# Reshaping a minibinder for an SGNH/GDSL hydrolase

A phenylalanine at the end of a helix is the landmark of this site on an SGNH/GDSL hydrolase family protein from Pseudomonadota. A 65-residue minibinder gathers aromatic side chains around it.

Target sequence: MAGLGFRQLAEQTRARGVRIIGATLPPFEGALPDTPLDNYYHPDKDVLRRQLNDWIRHSGTFDAVTDFDAVLRDPQHPARMAPPFDSGDHLHPGDAGNRAMAGAVDLDALFAGDAPGAP

Starting binder: MKSFKDYFFEAFSDKKAKITKVEKNGGTTVSFEATYKDRKWFITLVFADDDTPAVIIVQRKEEIN

Here is the predicted structure of the unmutated complex.
């Protein structure tokens, strides 16, 4: 990511049909339990995550947004990954979580600029 | 267990993956070509720290006529 500044991305997108899709960050309360890193999560990090996700959703930077936060979060506890999607460490999605993220990518939105000269 | 990219690749039945993996500042970029709705696309997945993608970049490969 460090070699892809916003200006560099704009220069690389001057070709027709280039689209950039951003993805929101899923929640991670309780991350890495039963390890020396059991304080990896802090509520301030969740505040920053939500602020970044708001920017991803609303800043106009991306041509479309894939909302992995909404897909993976526990609706009763939005700072936590929903248990069926959790690999068990509360940070990494498991098999079902990875499947749900892939299925949430709206392929029509991803490729919406398929008309000649459209973005 | 399958990763995000493995499941995502399944959406493209005819992909001719020329997978180019570039690691930069702890991130990974995976690029491939695929067909969707009878058009060919060059697709790049940008991963931050793990198999969770942060950015997807797409470009229509056959736009140049």
């Amino acid at each position: 990511m460090a070699g892809l500044g916003f200006r560099q991305l704009a220069e690389q997108t001057r070709a027709r049909g280039v689209r950039i899709i951003g993805a929101t960050l899923p929640p991670f309360e309780g991350a890495l339990p039963d390890t020396p890193l059991d304080n990896y999560y802090h509520p301030d990090k969740d505040v920053l995550r939500r602020q970044l996700n708001d920017w991803i959703r609303h800043s106009g930077t991306f041509d479309a947004v894939t909302d992995f936060d909404a897909v993976l979060r526990d609706p009763q506890h939005p700072a936590r990954m929903a248990p069926p999607f959790d690999s068990g460490d509360h940070l990494h999605p498991g098999d079902a979580g990875n499947r749900a993220m892939a299925g949430a990518v709206d392929l029509d939105a991803l490729f919406a600029g398929d008309a000649p000269g459209a973005p | 267990m399958k990763s995000f990219k493995d499941y995502f690749f399944e959406a493209f039945s005819d992909k001719k993956a020329k997978i180019t993996k570039v690691e930069k500042n702890g991130g990974t970029t995976v690029s491939f070509e695929a067909t969707y709705k009878d058009r060919k696309w060059f697709i790049t997945l940008v991963f931050a720290d793990d198999d969770t993608p942060a950015v997807i970049i797409v470009q229509r490969k056959e736009e140049i006529n």

All structures and binding outcomes here come from computation, not measurement.

That landmark is target F111. The binder's helix lies against the target helix running through D95 to A102, while its fifth strand pairs with the target strand through R19, I21 and A23. Each step makes replacements in the template, the best binder so far, and is compared with it.

## Step 1: Y7F/G27K

Problem: Binder Y7, in the helix, rests against target D95, N98 and R99 and hydrogen-bonds to D95. G27, in a loop, has no lasting contact. Is predicted binding tighter or looser after Y7F/G27K?

Solution: Tighter, and this becomes the template. F7 keeps the same neighbours without the hydrogen bond, K27 stays clear, and binder K15 gains a salt bridge to target D108. The hydroxyl seems dispensable, though neither replacement can be credited alone.

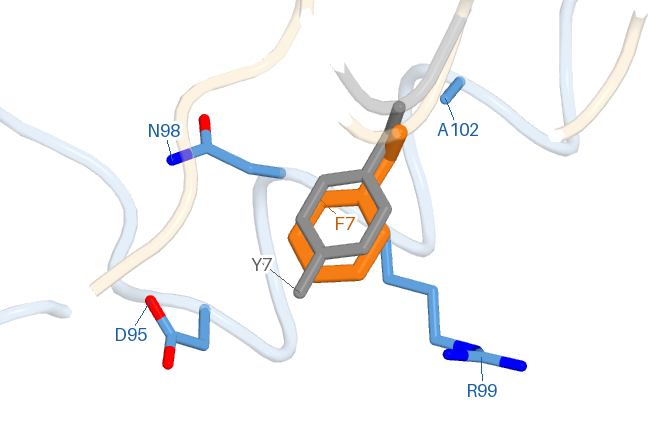
Y7F beside target D95, N98, R99 and A102, with the old side chain gray, the new one orange and target residues blue. Here and below, any dashes link polar atoms that lie close in one sampled model; the text follows the consensus of the predictions, so the two can differ.

## Step 2: F7Y/A54P/V58M

Problem: Binder F7 lies against target D95, N98 and R99. In the pairing strand, A54 makes a backbone bond with target A23, and V58 makes one with R19 while touching L110. Is the F7Y/A54P/V58M variant predicted to bind more strongly?

Solution: No, it appears to bind more weakly. Y7 regains its bond to D95 and M58 reaches target I21, L107 and F111, but the binder shifts and the A23 bond disappears. Proline has no amide hydrogen to donate, so it probably disrupts the pairing.

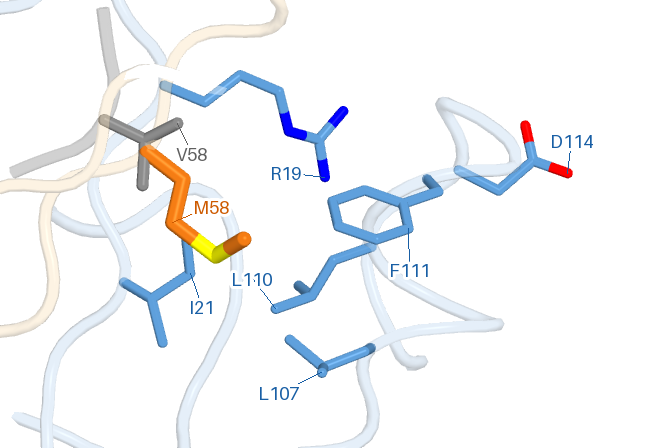
V58M with target R19, I21, L107, L110, F111 and D114.

## Step 3: W41Y/A54P

Problem: Binder W41, in the fourth strand, leans on target F111, and A54 pairs with target A23. Is the binder expected to bind better with W41Y/A54P?

Solution: No, worse. Y41 keeps F111 and adds a hydrogen bond to target D114, but P54 again loses the A23 bond. Proline is the common suspect, although it is not tested alone.

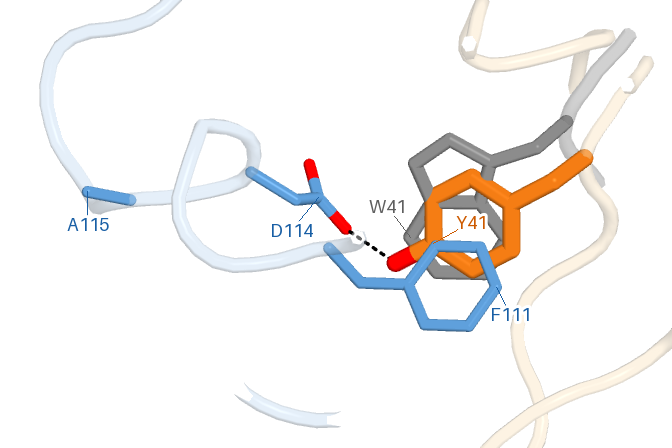
W41Y with target F111, D114 and A115.

## Step 4: K2R/W41F/D51N

Problem: Binder K2 bonds through its backbone to target D95 and N98, W41 touches target F111, and loop residue D51 has no regular partner. Any predicted binding penalty from K2R/W41F/D51N?

Solution: None; it's a bonus, and the template takes all three. R2 keeps the backbone bonds despite lying near the like-charged target R99, and F41 still meets F111. N51 hydrogen-bonds to N98, and binder R39 to F111's backbone. These added bonds may explain the gain.

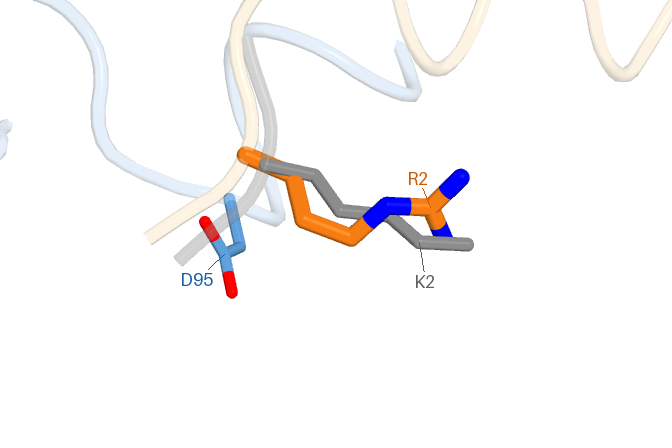
K2R next to target D95.

## Step 5: F4L/A11E/F41I

Problem: In the binder's helix, F4 nestles among target F68, M101, A102 and V105, and A11 grazes L107. Binder F41 touches target F111. Tighter or looser modelled binding after F4L/A11E/F41I?

Solution: Much looser. The binder moves, L4 reaches only target N98 and M101, E11 meets A102 and G103, and I41 leaves F111. Smaller side chains probably cannot fill the space of the rings.

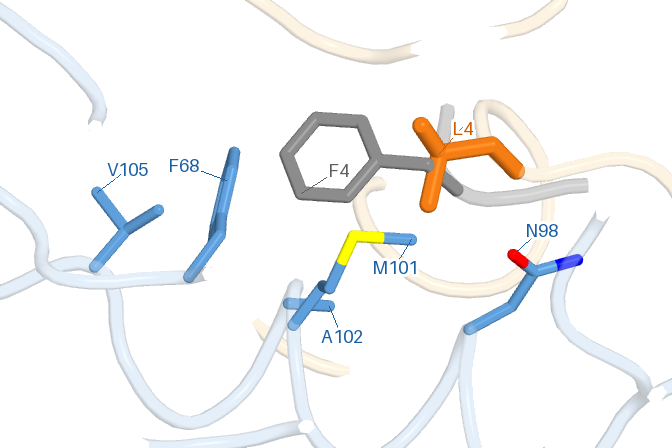
F4L with target F68, N98, M101, A102 and V105.

## Step 6: A17S/Y36L

Problem: Binder A17, in a loop, and Y36, in the third strand, both touch target F111. Is the A17S/Y36L variant predicted to bind more strongly?

Solution: No, it appears weaker. The binder settles differently, S17 loses contact and L36 turns to target L107. Binder F12 also leaves F111, suggesting that the nonpolar cluster there loosens.

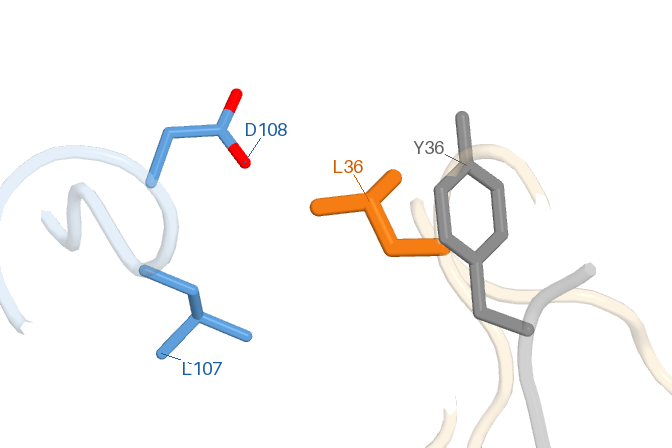
Y36L with target L107 and D108, the old binder laid onto the new pose.

## Step 7: F8M/A34G/I56K

Problem: Binder F8, in the helix, contacts target V105 and L107, and A34 brushes F111. Binder I56 pairs with target I21, its side chain against I21 and V105. Does the binder bind better in the model with F8M/A34G/I56K?

Solution: No, far worse, and no reliable placement emerges. With no contacts to read, one guess is that lysine's charge is unwelcome among these hydrophobic neighbours.

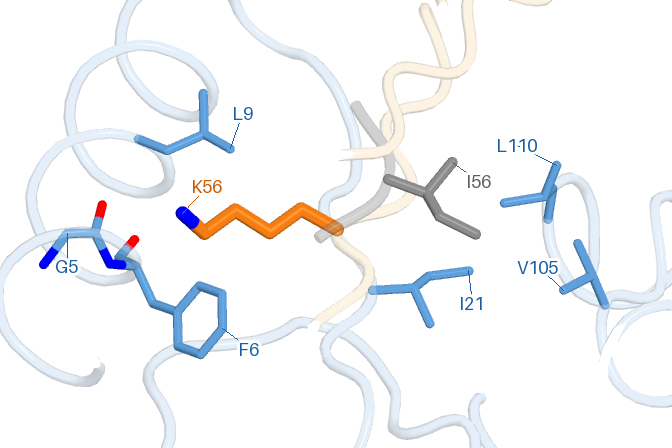
I56K with target G5, F6, L9, I21, V105 and L110.

## Step 8: F7G/F41L/I56V

Problem: Binder F7 covers target D95, N98 and R99, F41 meets F111, and I56 sits against I21 and V105. Any computed binding penalty from F7G/F41L/I56V?

Solution: Yes, a large one. G7 hardly reaches N98, L41 keeps F111, and V56 stays paired but now touches target F68. The binder slides, and its R2 loses its backbone bonds. Shrinking all three side chains probably leaves the interface underfilled.

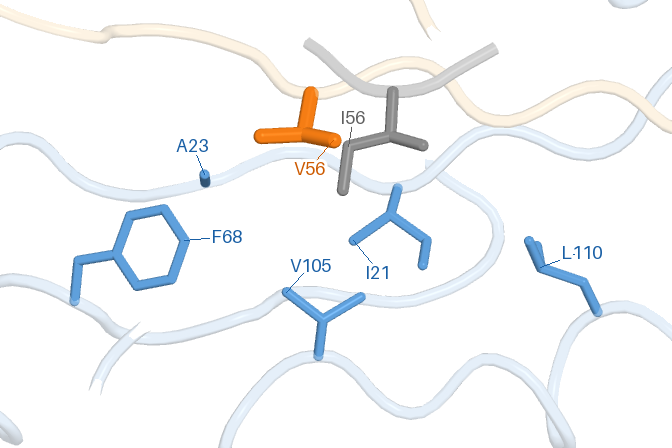
I56V with target I21, A23, F68, V105 and L110.

## Step 9: I56F/V58K/R60V

Problem: Along the binder's pairing strand, I56 touches target I21 and V105, V58 touches L110, and R60 lies against D114 and A115. Is predicted binding tighter or looser after I56F/V58K/R60V?

Solution: Looser. F56 keeps the same partners, and K58 adds a salt bridge to D114 and bonds to the backbone of target L110 and A112. V60 scarcely reaches D114, and binder F8 leaves target L107. The new polar contacts may not repay the lost packing.

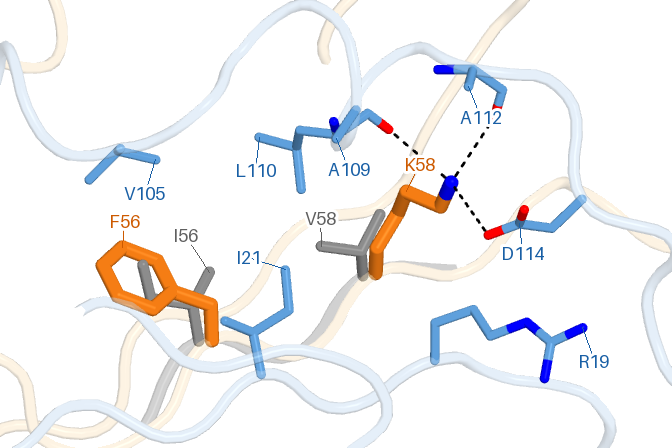
V58K and I56F with target R19, I21, V105, A109, L110, A112 and D114.

## Step 10: M1N

Problem: The binder's first residue, M1, only skims target D95. Is the M1N variant predicted to bind more strongly?

Solution: No, it appears to bind more weakly. N1 gains a backbone bond to D95, while binder R39 loses its bond to target F111. This exchange does not clearly explain the decline.

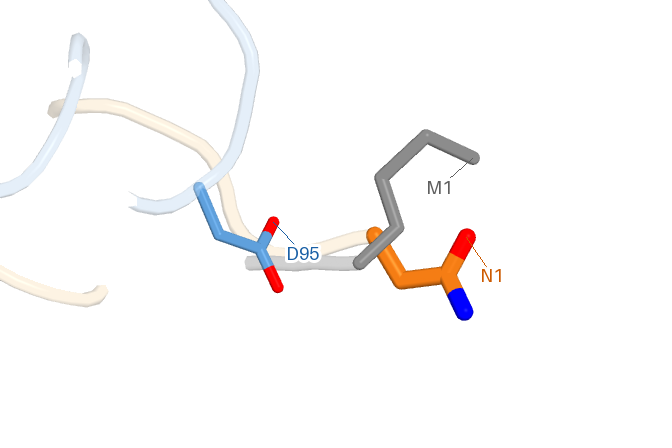
M1N next to target D95.

## Step 11: P53I/R60Y

Problem: Binder P53, just before the pairing strand, rests on target F68, and R60 contacts target D114 and A115. Is the binder expected to bind better with P53I/R60Y?

Solution: No, much worse. I53 only grazes F68 and A23, Y60 moves to target P116, and binder I56 loses side-chain contact with target I21. The strand may be poorly seated once both ends change.

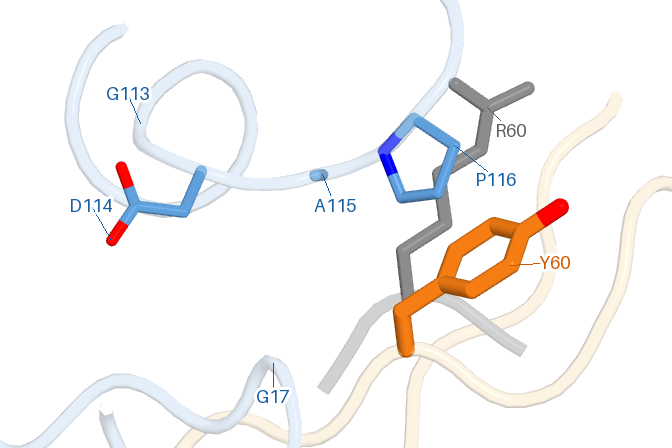
R60Y with target G17, G113, D114, A115 and P116.

## Step 12: R2K/K15M/Y36D

Problem: Binder R2 bonds through its backbone to target D95 and N98. K15, in the helix, touches target L107 and forms a salt bridge with D108, while Y36 touches F111. Any predicted binding penalty from R2K/K15M/Y36D?

Solution: Yes, a heavy one. K2 keeps the backbone bonds, and M15 meets L107 and F111 but cannot form the salt bridge. D36 puts a negative charge against F111 on an already acidic stretch. Either of these last changes could be costly.

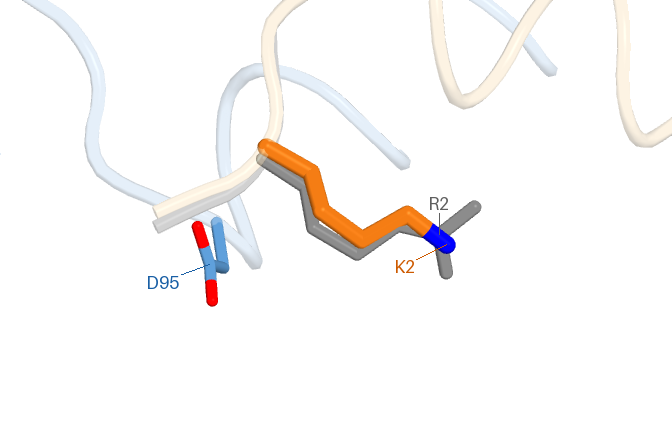
R2K next to target D95.

## Step 13: F7I

Problem: Binder F7 spans target D95, N98 and R99. Tighter or looser modelled binding after F7I?

Solution: Looser. I7 keeps N98 and R99 but loses D95. As the only replacement, it suggests that a flat ring covers this helix surface better than a short, branched chain.

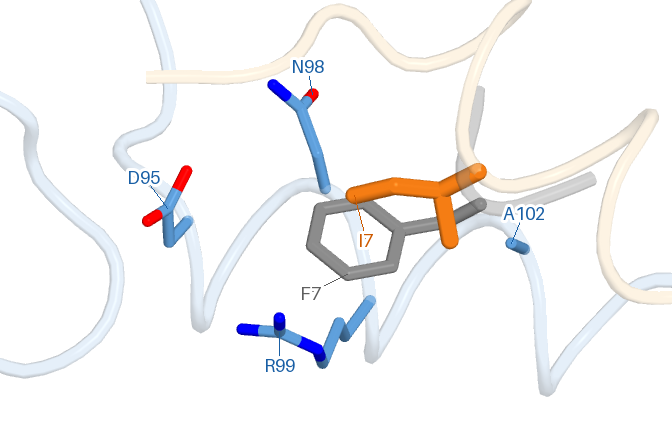
F7I with target D95, N98, R99 and A102.

## Step 14: F4L/Q59R

Problem: Binder F4 sits among target F68, M101, A102 and V105, and Q59, in the pairing strand, touches target V18. Is the F4L/Q59R variant predicted to bind more strongly?

Solution: No, it appears far weaker. R59 keeps V18, but L4 again reaches only N98 and M101. The binder is displaced and its R2 loses its backbone bonds. The echo of step 5 points to F4 as a likely anchor.

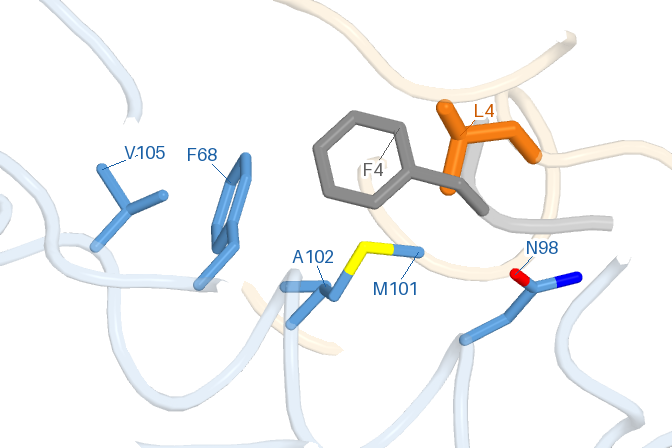
F4L with target F68, N98, M101, A102 and V105.

## Step 15: F41N/P53G

Problem: Binder F41 leans on target F111, and P53 on target F68. Does the binder bind better in the model with F41N/P53G?

Solution: No, far worse, and its position becomes uncertain. Plausibly, polar asparagine is a poor partner for F111, while glycine removes both a side chain and the loop's stiffness.

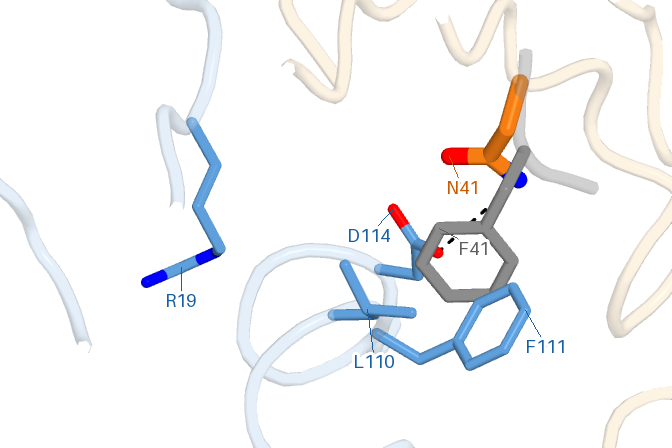
F41N with target R19, L110, F111 and D114.

## Step 16: D49E

Problem: Binder D49, in the loop before the pairing strand, has no persistent target contact. Any computed binding penalty from D49E?

Solution: None; it's a bonus, and E49 joins the template. It only brushes target H92, but binder D50 now meets L91, and T52 meets P93 and M101. Binder F4 and T52 let go of target F68, and N51 loses its bond to N98. The benefit is probably indirect, through a better-seated loop.

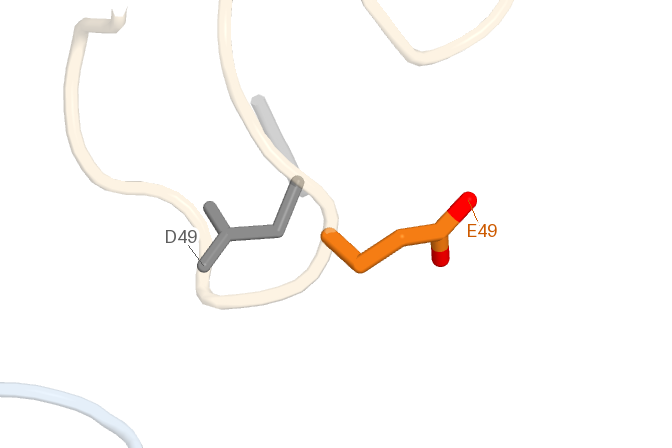
D49E, with no target residue near enough to be drawn.

## Step 17: F7Y/T52S

Problem: Binder F7 lies against target D95, N98 and R99, and loop residue T52 against P26, P93 and M101. Is predicted binding tighter or looser after F7Y/T52S?

Solution: Much looser. Y7 restores the hydrogen bond to D95, but S52 holds none of threonine's contacts. The missing methyl group may matter, though tyrosine could share the blame.

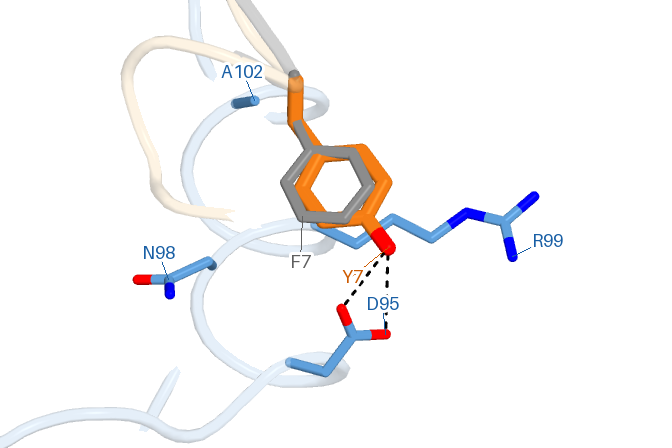
F7Y with target D95, N98, R99 and A102.

## Step 18: D50L/I56R/E62R

Problem: Binder D50 touches target L91, I56 pairs with I21 and touches V105, and E62, in the tail, has no regular partner. Is the D50L/I56R/E62R variant predicted to bind more strongly?

Solution: No, it appears much weaker. The binder repositions, L50 leaves L91, R62 stays free and R56 loses the backbone pairing. As in step 7, a charge at position 56 probably conflicts with its nonpolar surroundings.

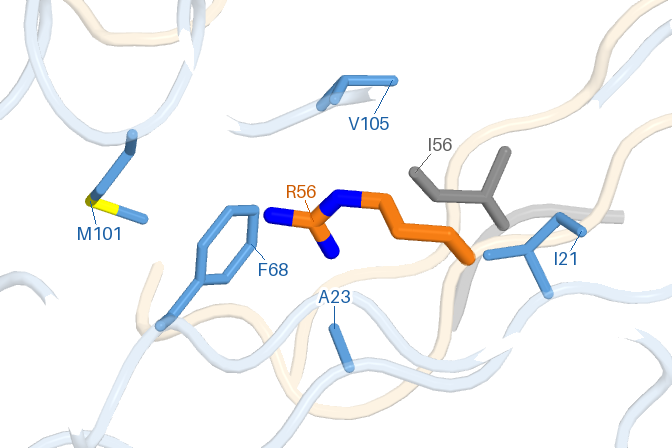
I56R with target I21, A23, F68, M101 and V105.

## The resulting design

The best design comes from step 16 and carries K2R/Y7F/G27K/W41F/D49E/D51N. It is predicted to bind far better than the start, with a confidently modelled interface.

Final binder: MRSFKDFFFEAFSDKKAKITKVEKNGKTTVSFEATYKDRKFFITLVFAEDNTPAVIIVQRKEEIN

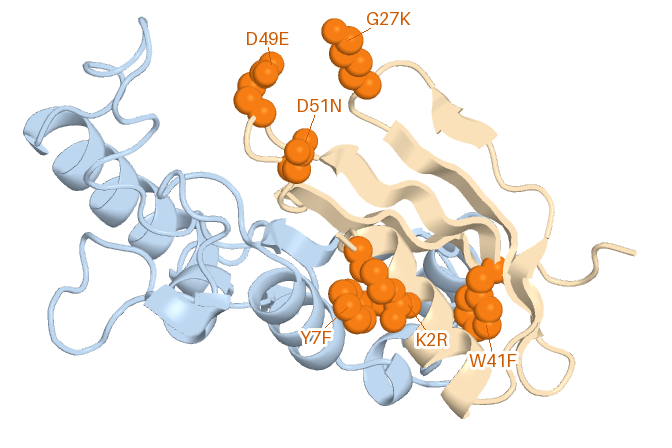
The whole final complex, with the target pale blue, the binder pale orange and side chains that differ from the start as orange spheres.

## What this target wants

The predictions favor an unbroken strand, with binder A54, I56 and V58 paired to target A23, I21 and R19. Position 56 suits isoleucine, and R60 holds the strand's end against target D114.

They also favor aromatic packing: binder F4 against target M101 and A102, F7 across D95, N98 and R99, and F8 against V105 and L107. Binder F12, Y36 and F41, helped by little A17, surround target F111. At the edges, binder K15 supplies a positive charge for target D108, and R2 offers backbone bonds to D95 and N98. In the loop, E49 is preferred to aspartate, while T52 and P53 provide compact nonpolar contacts.

The predictions argue against proline at 54, a charge at 56 or 36, and nonaromatic side chains at 4, 7 or 41, though of these only position 7 is tested alone. Added hydrogen bonds and salt bridges do not rescue the variants that give up packing or strand pairing.